The target was the non-heme iron oxygenase ferredoxin subunit from a Gemmatimonadales bacterium.

Target sequence: MSGDTVTGENWVRVAALSQCVESGCIHAVSPGGQDIVVIRWEDEIYALEDNCSHQDFPLSDGIVENGQIECVFHGAKFDVRSGKATQLPAIKPVRTYPVRIEGDEIFIQLD

Starting nanobody sequence: QVQLVESGGGLVQAGGSLTLSCVASGRTDDINYVGWFRQAPGKEREFVAAIHWIKGTTNYADSVKGRFTISRDDAKNTVYLQMNSLKPEETAVYYCAAAVVVREPGNPELVIYWGQGTQVTVSS

Folding the sequences together gives this model.
């Protein structure tokens, strides 16, 4: 698209690792106005679109268990690594974002 | 534990309005969301609207957007559902629900507390 995305400049610092230490930690961020949830699971950092595709609830208001994030109220679950729907009523996947860690800093590639 | 008591249900003509109330008590500081679901005879319980307990952001089912408004009175631990332009197919038992997210290390839990329900009947 028309120059809104610049390769190599799409990496945005969104949080510190120290803000999300324990497995299952969830941290909502909005770099460039995009709502993204940052998740720590078993010492890996994942980034997903912060929207439950079933009912538009923020995924960041839910919980993470067994490598899946569960939407509040509906039981919808998504795999934190791939964004794929793993439990009904979720059917559509949620978008994932590449993550890079430099020291204590978490970067996400927006496009 | 969270307890929820609904009120305000009743009989209304199509096109009419009704306000439901849900009073929350108990460990209300732990509430993440309060919302409304409804269940018509022979149908599954469906989501209607929710409000985030702290942020006040709202979420609505597509079928009620523009007609229903959810709000909270912080001083009374009460959530309201204002229902305008009611349709006969919206006849149902309406349930208040509170979502509590417990983030204990090693044992995260999402718990939903339900009220007893209040009947809303919309006549033609």
């Amino acid at each position: 698209m028309s120059g809104d995305t610049v390769t190599g400049e799409n990496w945005v610092r969104v949080a510190a690792l120290s803000q999300c230490v324990e497995s299952g930690c969830i941290h909502a961020v909005s770099p460039g106005g995009q709502d993204i949830v940052v998740i720590r699971w078993e010492d890996e950092i994942y980034a997903l679109e912060d929207n439950c595709s079933h009912q538009d609830f923020p995924l960041s208001d839910g919980i993470v268990e067994n490598g899946q994030i569960e939407c509040v109220f509906h039981g919808a679950k998504f795999d934190v690594r791939s964004g794929k729907a793993t439990q009904l009523p979720a059917i559509k996947p949620v978008r994932t974002y590449p993550v890079r860690i430099e020291g204590d800093e978490i970067f996400i590639q927006l496009d | 534990q969270v307890q929820l008591v609904e009120s305000g249900g009743g009989l209304v003509q199509a096109g009419g309005s009704l306000t439901l109330s849900c009073v929350a008590s108990g460990r209300t500081d732990d509430i993440n969301y309060v919302g409304w679901f409804r269940q018509a005879p022979g149908k599954e319980r469906e989501f209607v609207a929710a409000i985030h307990w702290i942020k006040g952001t709202t979420n609505y089912a597509d079928s009620v957007k523009g007609r229903f408004t959810i709000s909270r009175d912080d001083a009374k631990n009460t959530v309201y559902l204002q229902m305008n332009s009611l349709k006969p197919e919206e006849t149902a038992v309406y349930y208040c629900a509170a979502a509590v997210v417990v983030r204990e290390p090693g044992n995260p839990e999402l718990v939903i507390y339900w009220g007893q329900g209040t009947q809303v009947t919309v006549s033609s």

All structures and effects on binding described here were computed by a predictive model, and none was measured in a laboratory.

The mutation E109R reversed the charge of the binder's Glu109, a CDR3 residue that grazed target Ile63. The mutant ranked level with the starting design, which remained the incumbent. Arginine also only grazed Ile63, and binder Leu110 lost its packing against that residue. Charge seemed to matter little at this peripheral position.

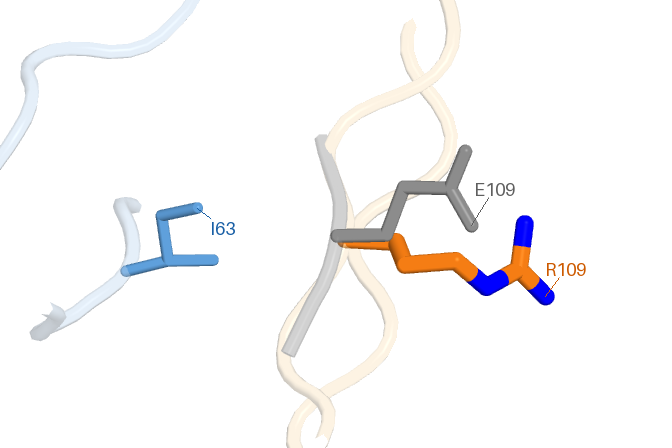
E109R beside target Ile63, with the old side chain in gray, the new one in orange and the target in blue. Each close-up shows one of several predicted models, with close polar atoms joined by dashes; the text counts only contacts that most of the models share.

In CDR3, A99P replaced an alanine that rested against target Phe73. Predicted affinity decreased. Proline kept that contact, but binder Arg103 lost its hydrogen bond to the backbone of target Gly62. Proline restricts backbone geometry, so it may have shifted the loop beyond it.

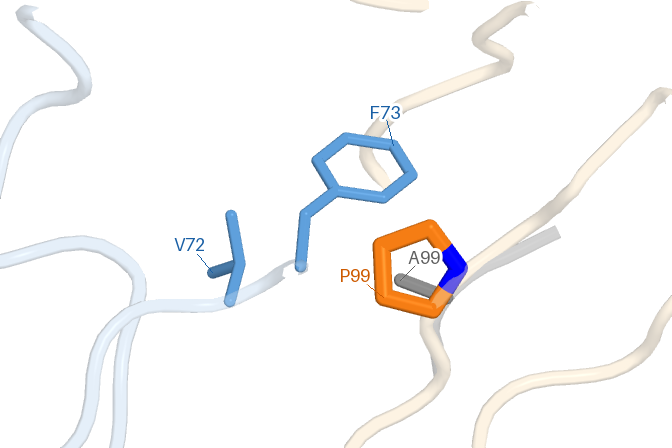
A99P with target Val72 and Phe73.

N32T+N59G+A99V+R103E altered all three CDRs. Binder Asn32 had brushed target Asp61, while Asn59 had packed against target Phe57 and hydrogen-bonded to the Asp56 backbone. Binder Ala99 and Arg103 had contacted target Phe73 and Gly62, respectively. This mutant came out far behind in the prediction. It could not be placed reliably on the target, and no single mutation could be blamed.

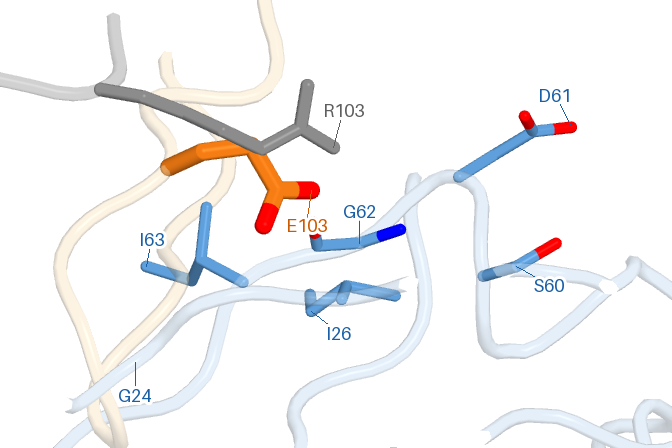
R103E, with the mutant overlaid on the earlier pose near target Ser60, Asp61 and Gly62.

Y33H+I112V changed two binder residues that touched target Phe73. Tyr33, in CDR1, also lay against target Phe57, Asp61 and Val72 and formed a hydrogen bond to Asp61. The pair ranked much lower than the incumbent, with no dependable binding pose. Both replacements were smaller and may have left the hydrophobic surface around Phe73 poorly covered.

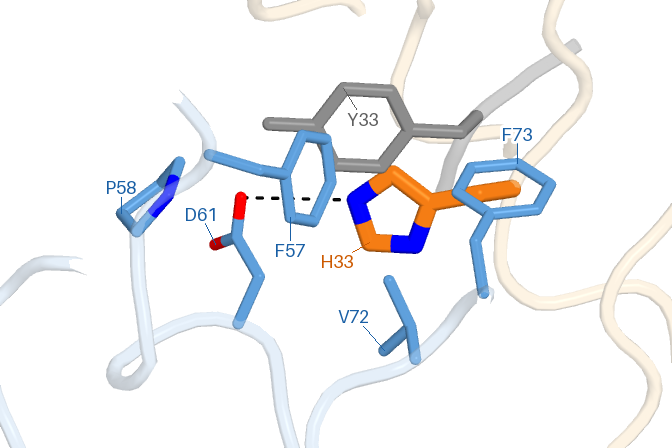
Y33H among target Phe57, Asp61, Val72 and Phe73.

Y33M+V101I replaced the same tyrosine along with binder Val101, which lightly touched target Asp61, Gly62 and Ile63. It underperformed badly in silico, and its orientation was uncertain. Methionine is hydrophobic but has neither a flat ring nor a hydroxyl, a plausible cause that could not be separated from V101I.

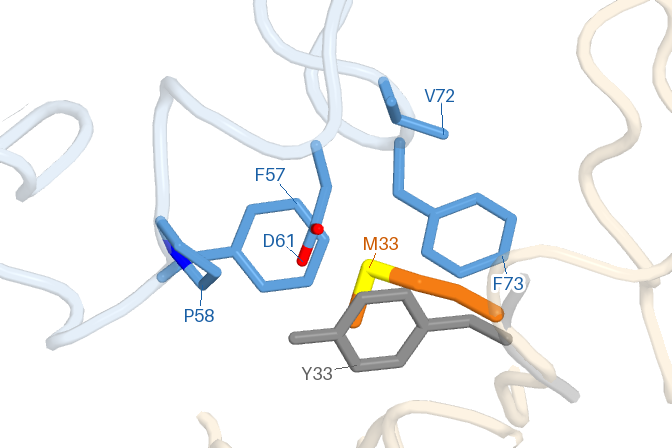
Y33M with target Phe57, Asp61, Val72 and Phe73.

R103N shortened the CDR3 arginine that hydrogen-bonded to the backbone of target Gly62. Predicted affinity was essentially unchanged, and the incumbent stayed. Asparagine made no persistent contact with the target, which suggested that the arginine's hydrogen bond contributed little. Its loss was therefore unlikely to explain the A99P result by itself.

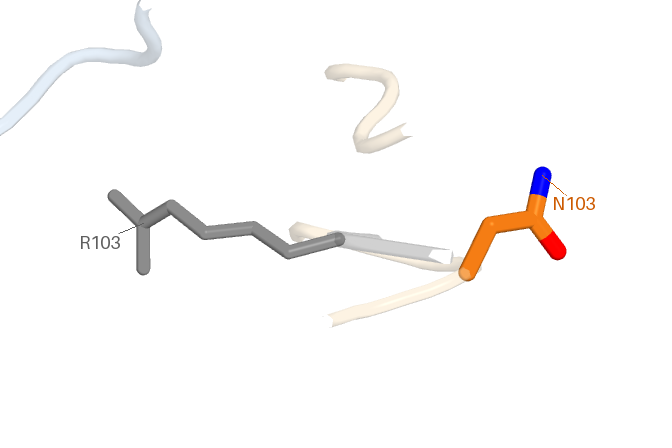
R103N, with the old binder overlaid on the new pose and no target residue near enough to draw.

K55R+N59V lay in CDR2, where Lys55 formed a salt bridge with target Asp61 and Asn59 contacted target Phe57 and the Asp56 backbone. The mutant ranked higher and became the incumbent. Arginine preserved the salt bridge, valine packed against Asp56 and Phe57 without the hydrogen bond, and binder Lys65 gained a salt bridge to target Asp56. A nonpolar neighbor may have suited the Phe57 ring better, although neither mutation was tested alone.

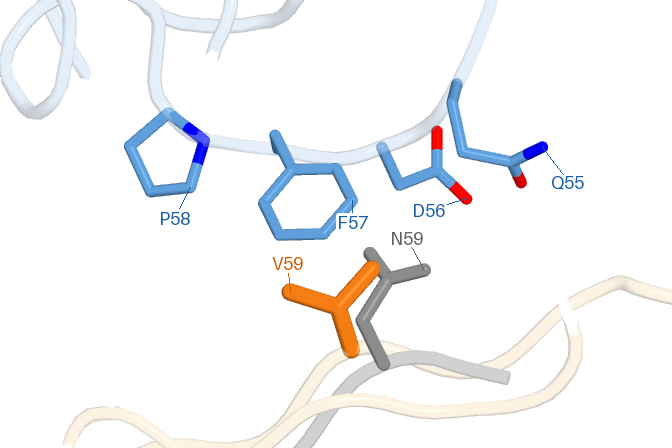
N59V beside target Gln55, Asp56, Phe57 and Pro58.

V102L+N107S+P108N+I112T reworked CDR3. Binder Val102 and Asn107 had no lasting target contacts, whereas Pro108 lay against target Ile63 and Ile112 against target Phe73. The combination came out ahead in the prediction, and all four mutations were carried forward. Binder Asn108 and Thr112 kept their predecessors' partners, Ser107 grazed target Glu65, and Leu102 stayed unengaged. The binder's Lys65 salt bridge and Arg103 hydrogen bond disappeared, so these contacts did not explain the gain.

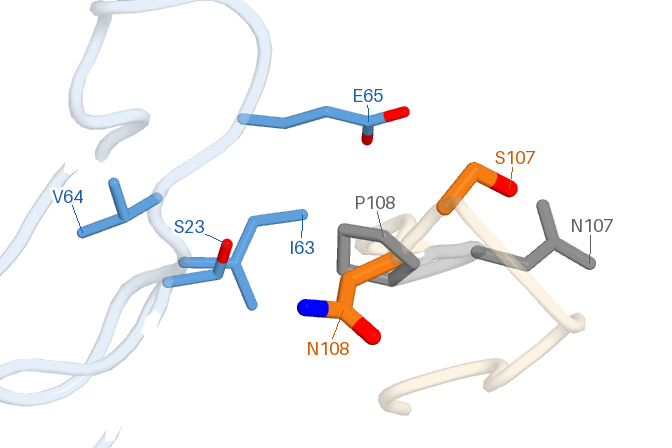
P108N and N107S near target Ser23, Ile63, Val64 and Glu65.

N32A removed a CDR1 amide from a residue that, in this incumbent, hydrogen-bonded to the backbone of target Asp61. Predicted affinity increased, and the mutation was kept. Alanine only brushed Asp61, but contacts changed in CDR3. Binder Ala99 reached target Val72, and binder Arg103 and Asn108 formed hydrogen bonds to the backbones of target Gly62 and Val64, respectively, while binder Val101 stopped packing against target Ile63. The smaller residue probably let the binder settle differently on the surface.

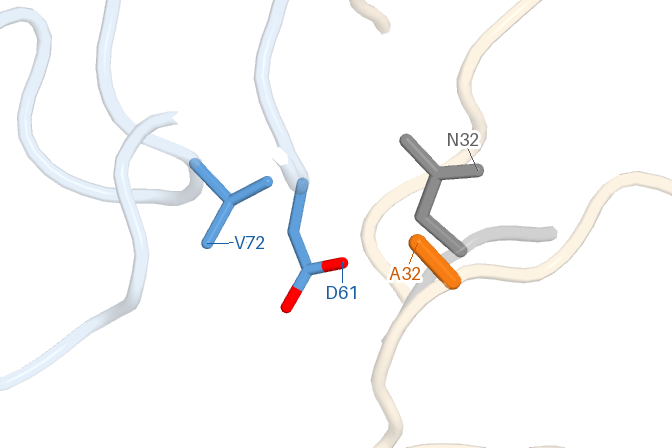
N32A with target Asp61 and Val72.

G35L added a side chain at the binder's Gly35, which made marginal contact with target Phe73. The mutant ranked far lower. Leucine packed against target Phe57, but binder Tyr33 and Ala97 both lost their packing on target Phe73, and binder Phe47 exchanged target His74 for Phe73. The added bulk appeared to displace Phe73 from the space that glycine had left open.

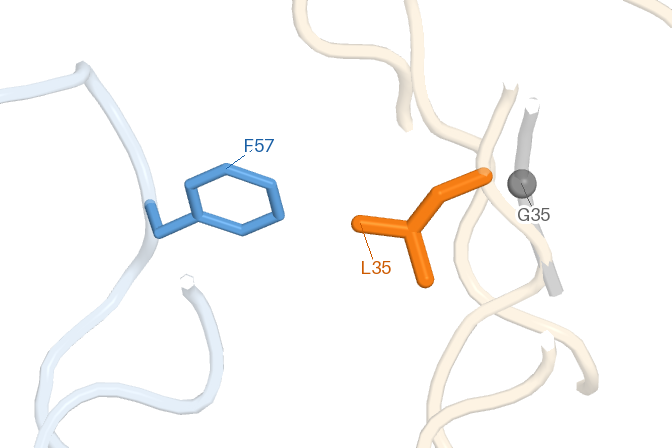
G35L next to target Phe57.

Y33Q+V59R+A97F+T112N changed three of the binder residues surrounding target Phe73, together with binder Val59, which covered target Gln55, Asp56 and Phe57. Predicted affinity decreased sharply, and no trustworthy complex emerged. More polar side chains at positions 33 and 59 could have weakened the packing, and a ring at 97 could have crowded Phe73, but these effects were confounded.

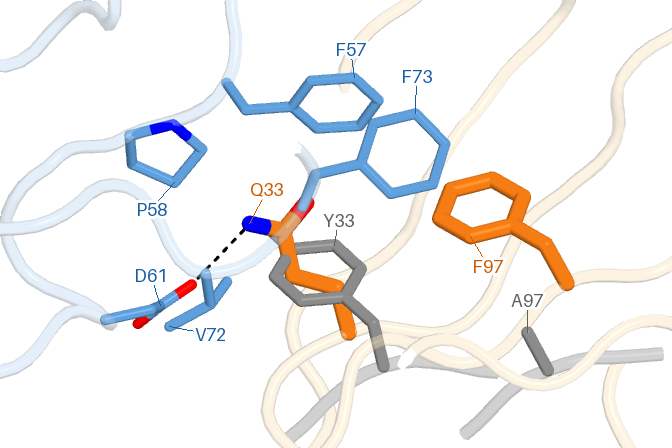
Y33Q and A97F with target Phe57, Asp61, Val72 and Phe73.

Y33I+E109D paired a change at the tyrosine spanning target Phe57, Asp61, Val72 and Phe73 with one at the glutamate skimming target Ile63. It came out far behind in the prediction and lacked a reliable pose. Because binder position 109 had earlier tolerated charge reversal, loss of the tyrosine was the likelier cause.

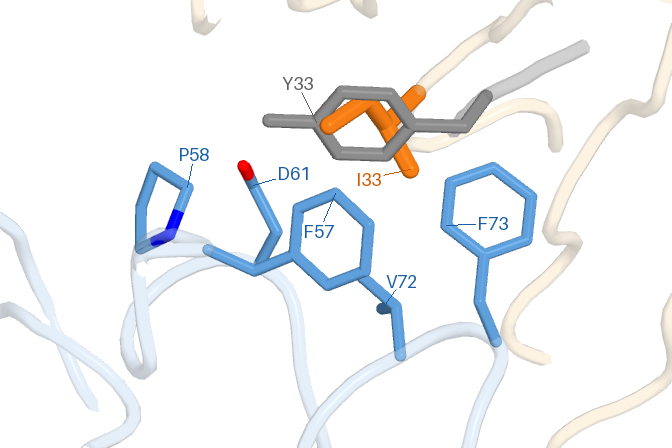
Y33I facing target Phe57, Asp61, Val72 and Phe73.

Y33R+A97V+E109G+L110Y altered those two binder positions again, along with Ala97, which touched target Phe73, and Leu110, which lay across target Ile63, Glu70 and Val72. The mutant underperformed by a wide margin in silico. Its placement was too uncertain to assign contacts. The result fitted a need for tyrosine at binder position 33, though the larger residues at 97 and 110 might also have interfered.

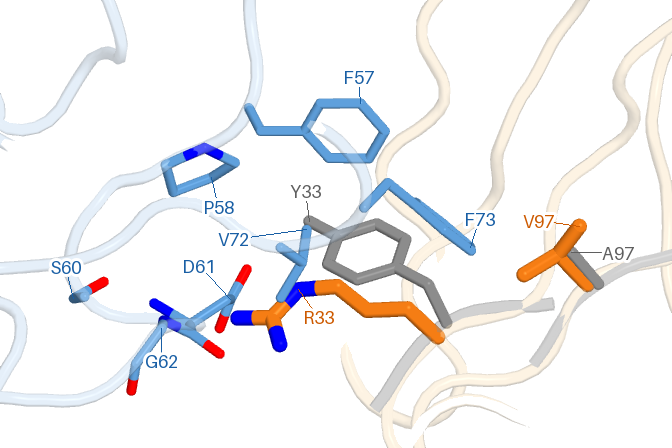
Y33R and A97V, with the mutant overlaid on the earlier pose near target Phe57, Asp61, Val72 and Phe73.

D30I+V59N replaced binder Asp30, which had no stable target contact, and restored asparagine where valine touched target Gln55, Asp56 and Phe57. It ranked lower than the incumbent. Binder Ile30 found no partner, and Asn59 packed only against target Phe57, without recovering its original hydrogen bond. This supported a preference for valine at 59, although an effect of D30I could not be excluded.

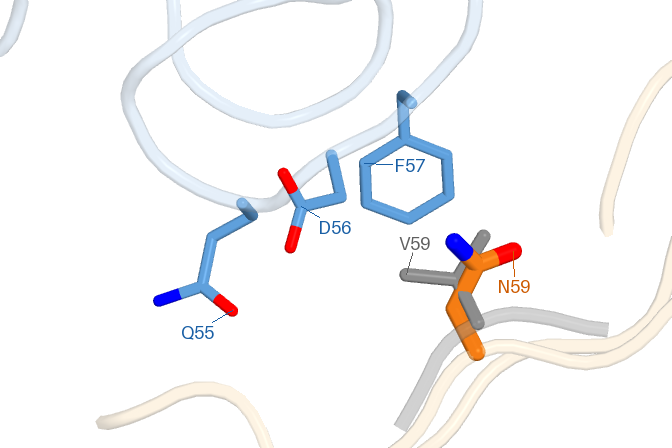
V59N beside target Gln55, Asp56 and Phe57.

A99L enlarged the binder alanine lying against target Val72 and Phe73. The mutant came out behind in the prediction. Leucine retained both partners, but binder Ala97 lost target Phe73 and binder Phe37 lost target His74. Like proline before it, leucine seemed to fit this position less comfortably than alanine, keeping its own contacts while disturbing others.

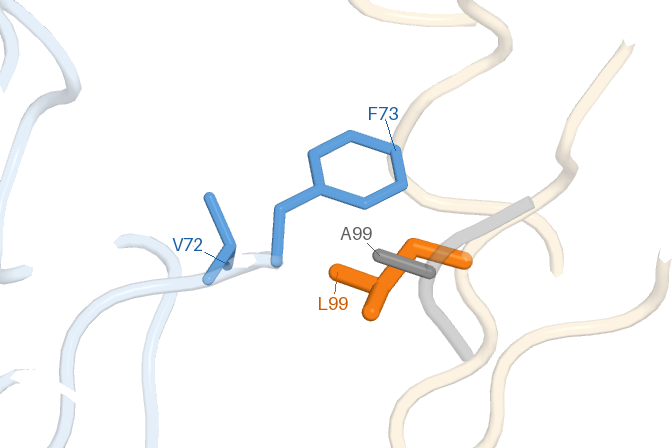
A99L against target Val72 and Phe73.

G35F placed an aromatic ring at the binder glycine that just reached target Phe73. Predicted affinity decreased. The ring packed against target Phe57 and Phe73, and binder Val101 gained target Ile63. However, binder Tyr33 lost target Phe73, binder Val59 lost target Asp56, and binder Phe47 again traded target His74 for Phe73. Filling this space apparently disrupted the surrounding packing. The ring's own contact with Phe73 may have made the penalty milder than that of leucine.

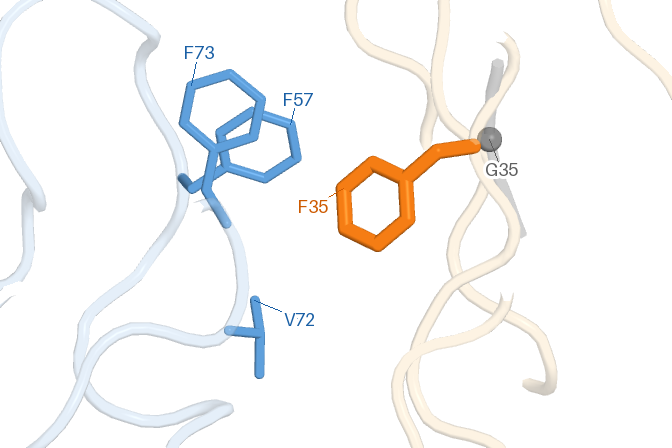
G35F with target Phe57, Val72 and Phe73.

R55K+V59N+A99P+N108P combined three reversions with proline at position 99. Binder Arg55 had paired with target Asp61, Val59 had covered target Gln55 through Phe57, and Ala99 had touched target Val72 and Phe73. Binder Asn108 had packed against target Ile63 and hydrogen-bonded to the Ser23 and Val64 backbones. The mutant ranked much lower, and no convincing pose was found. A99P had already been unfavorable alone, and proline at 108, which cannot donate hydrogen bonds, may have added to the cost.

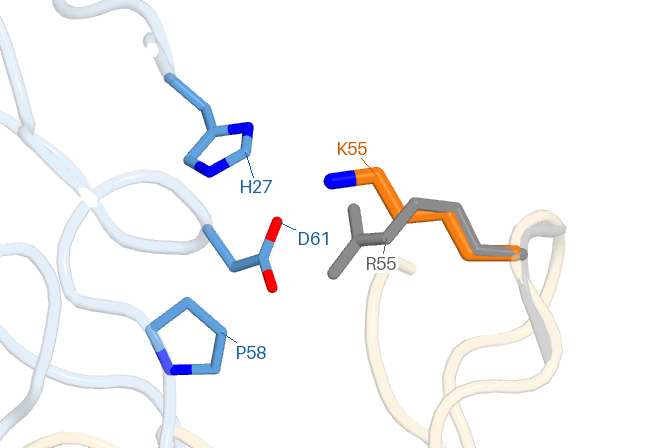
R55K, with the mutant overlaid on the earlier pose near target His27, Pro58 and Asp61.

A32G+Y33F+A50Y+V59T involved CDR1 and CDR2. Binder Ala32 had grazed target Asp61, Tyr33 had hydrogen-bonded to it amid its packing contacts, and Ala50 and Val59 had both touched target Phe57. Predicted affinity decreased steeply. Binder Phe33 lacked the hydrogen bond and the Phe57 contact; the new Tyr50 took over both and also reached target Pro58, Val72 and Phe73. Binder Gly32 made no steady contact, and Thr59 touched only target Pro58. Elsewhere, binder Phe47 lost target Gln55 and His74, binder Arg103 lost its bond to target Gly62, and binder Asp62 approached the like-charged target Asp56. The large residue at 50 may have gained its contacts by pushing the rest of the interface out of register.

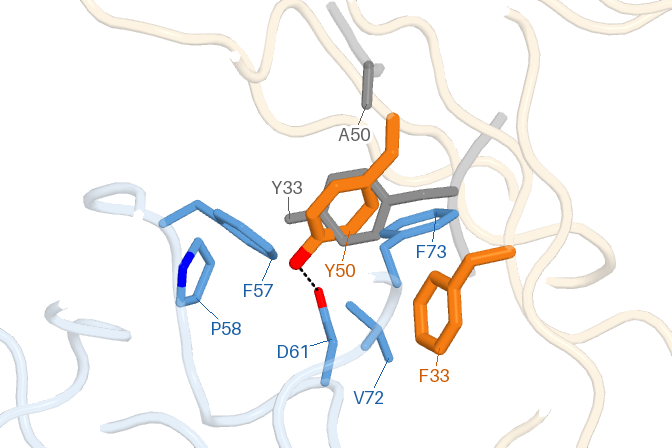
Y33F and A50Y among target Phe57, Pro58, Asp61, Val72 and Phe73.

R103Y+L110D replaced the CDR3 arginine bonded to the backbones of target Ser60 and Gly62 and the leucine resting on target Ile63, Glu70 and Val72. It underperformed severely in silico. Binder Tyr103 merely grazed target Glu65, Asp110 sat close to target Glu70, and binder Asn108 lost its hydrogen bonds to the target backbone. Since R103N had been tolerated, the likelier problem was exchanging hydrophobic packing for charge repulsion at position 110.

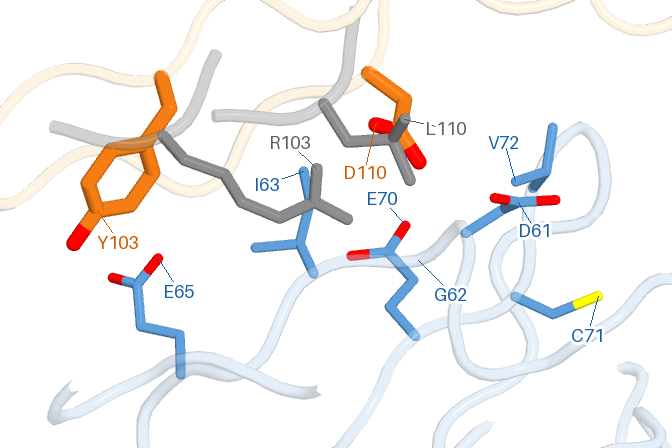
L110D and R103Y near target Ile63, Glu65, Glu70 and Val72.

The best design overall was N32A+K55R+N59V+V102L+N107S+P108N+I112T. It ranked far higher than the starting nanobody, and its interface was predicted with confidence.

Final sequence: QVQLVESGGGLVQAGGSLTLSCVASGRTDDIAYVGWFRQAPGKEREFVAAIHWIRGTTVYADSVKGRFTISRDDAKNTVYLQMNSLKPEETAVYYCAAAVVLREPGSNELVTYWGQGTQVTVSS

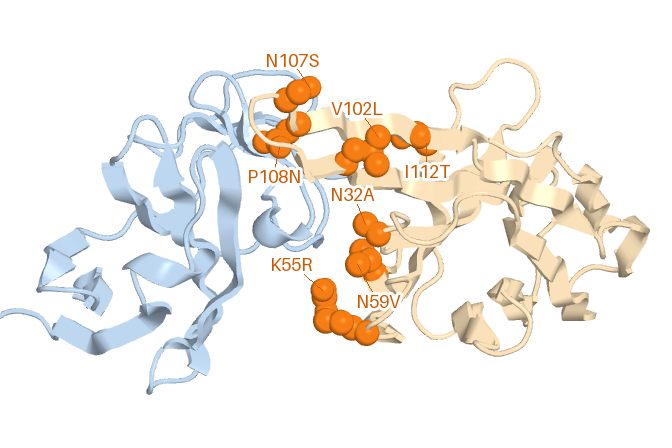
The whole final complex, with the target in pale blue, the binder in pale orange and side chains that differ from the start as orange spheres.

The predictions favored a binder that enclosed the target's Phe57, Val72 and Phe73 while supplying polar partners for its Asp61. Binder Tyr33 did both through its ring and hydroxyl, and every mutant lacking it fell far behind, although each carried other mutations too. The binder's framework Phe37 and Phe47 extended this packing to target His74, and binder Thr112 bordered target Phe73. Small residues were preferred within this patch: single mutations supported glycine at binder position 35 and alanine at 99, while the case for alanine at 50 and 97 rested on combinations.

Around that center, the favored binder had a positive residue at 55 for target Asp61, valine at 59 beside target Phe57, and alanine at 32. In CDR3, Asn108 offered hydrogen bonds to the target backbone and Leu110 gave nonpolar cover to target Ile63 and Val72, whereas positions 103 and 109 each tolerated a substitution. The predictions argued against replacing binder Tyr33, adding bulk around the target's two phenylalanines, putting proline at binder position 99, or bringing an acidic side chain close to target Glu70.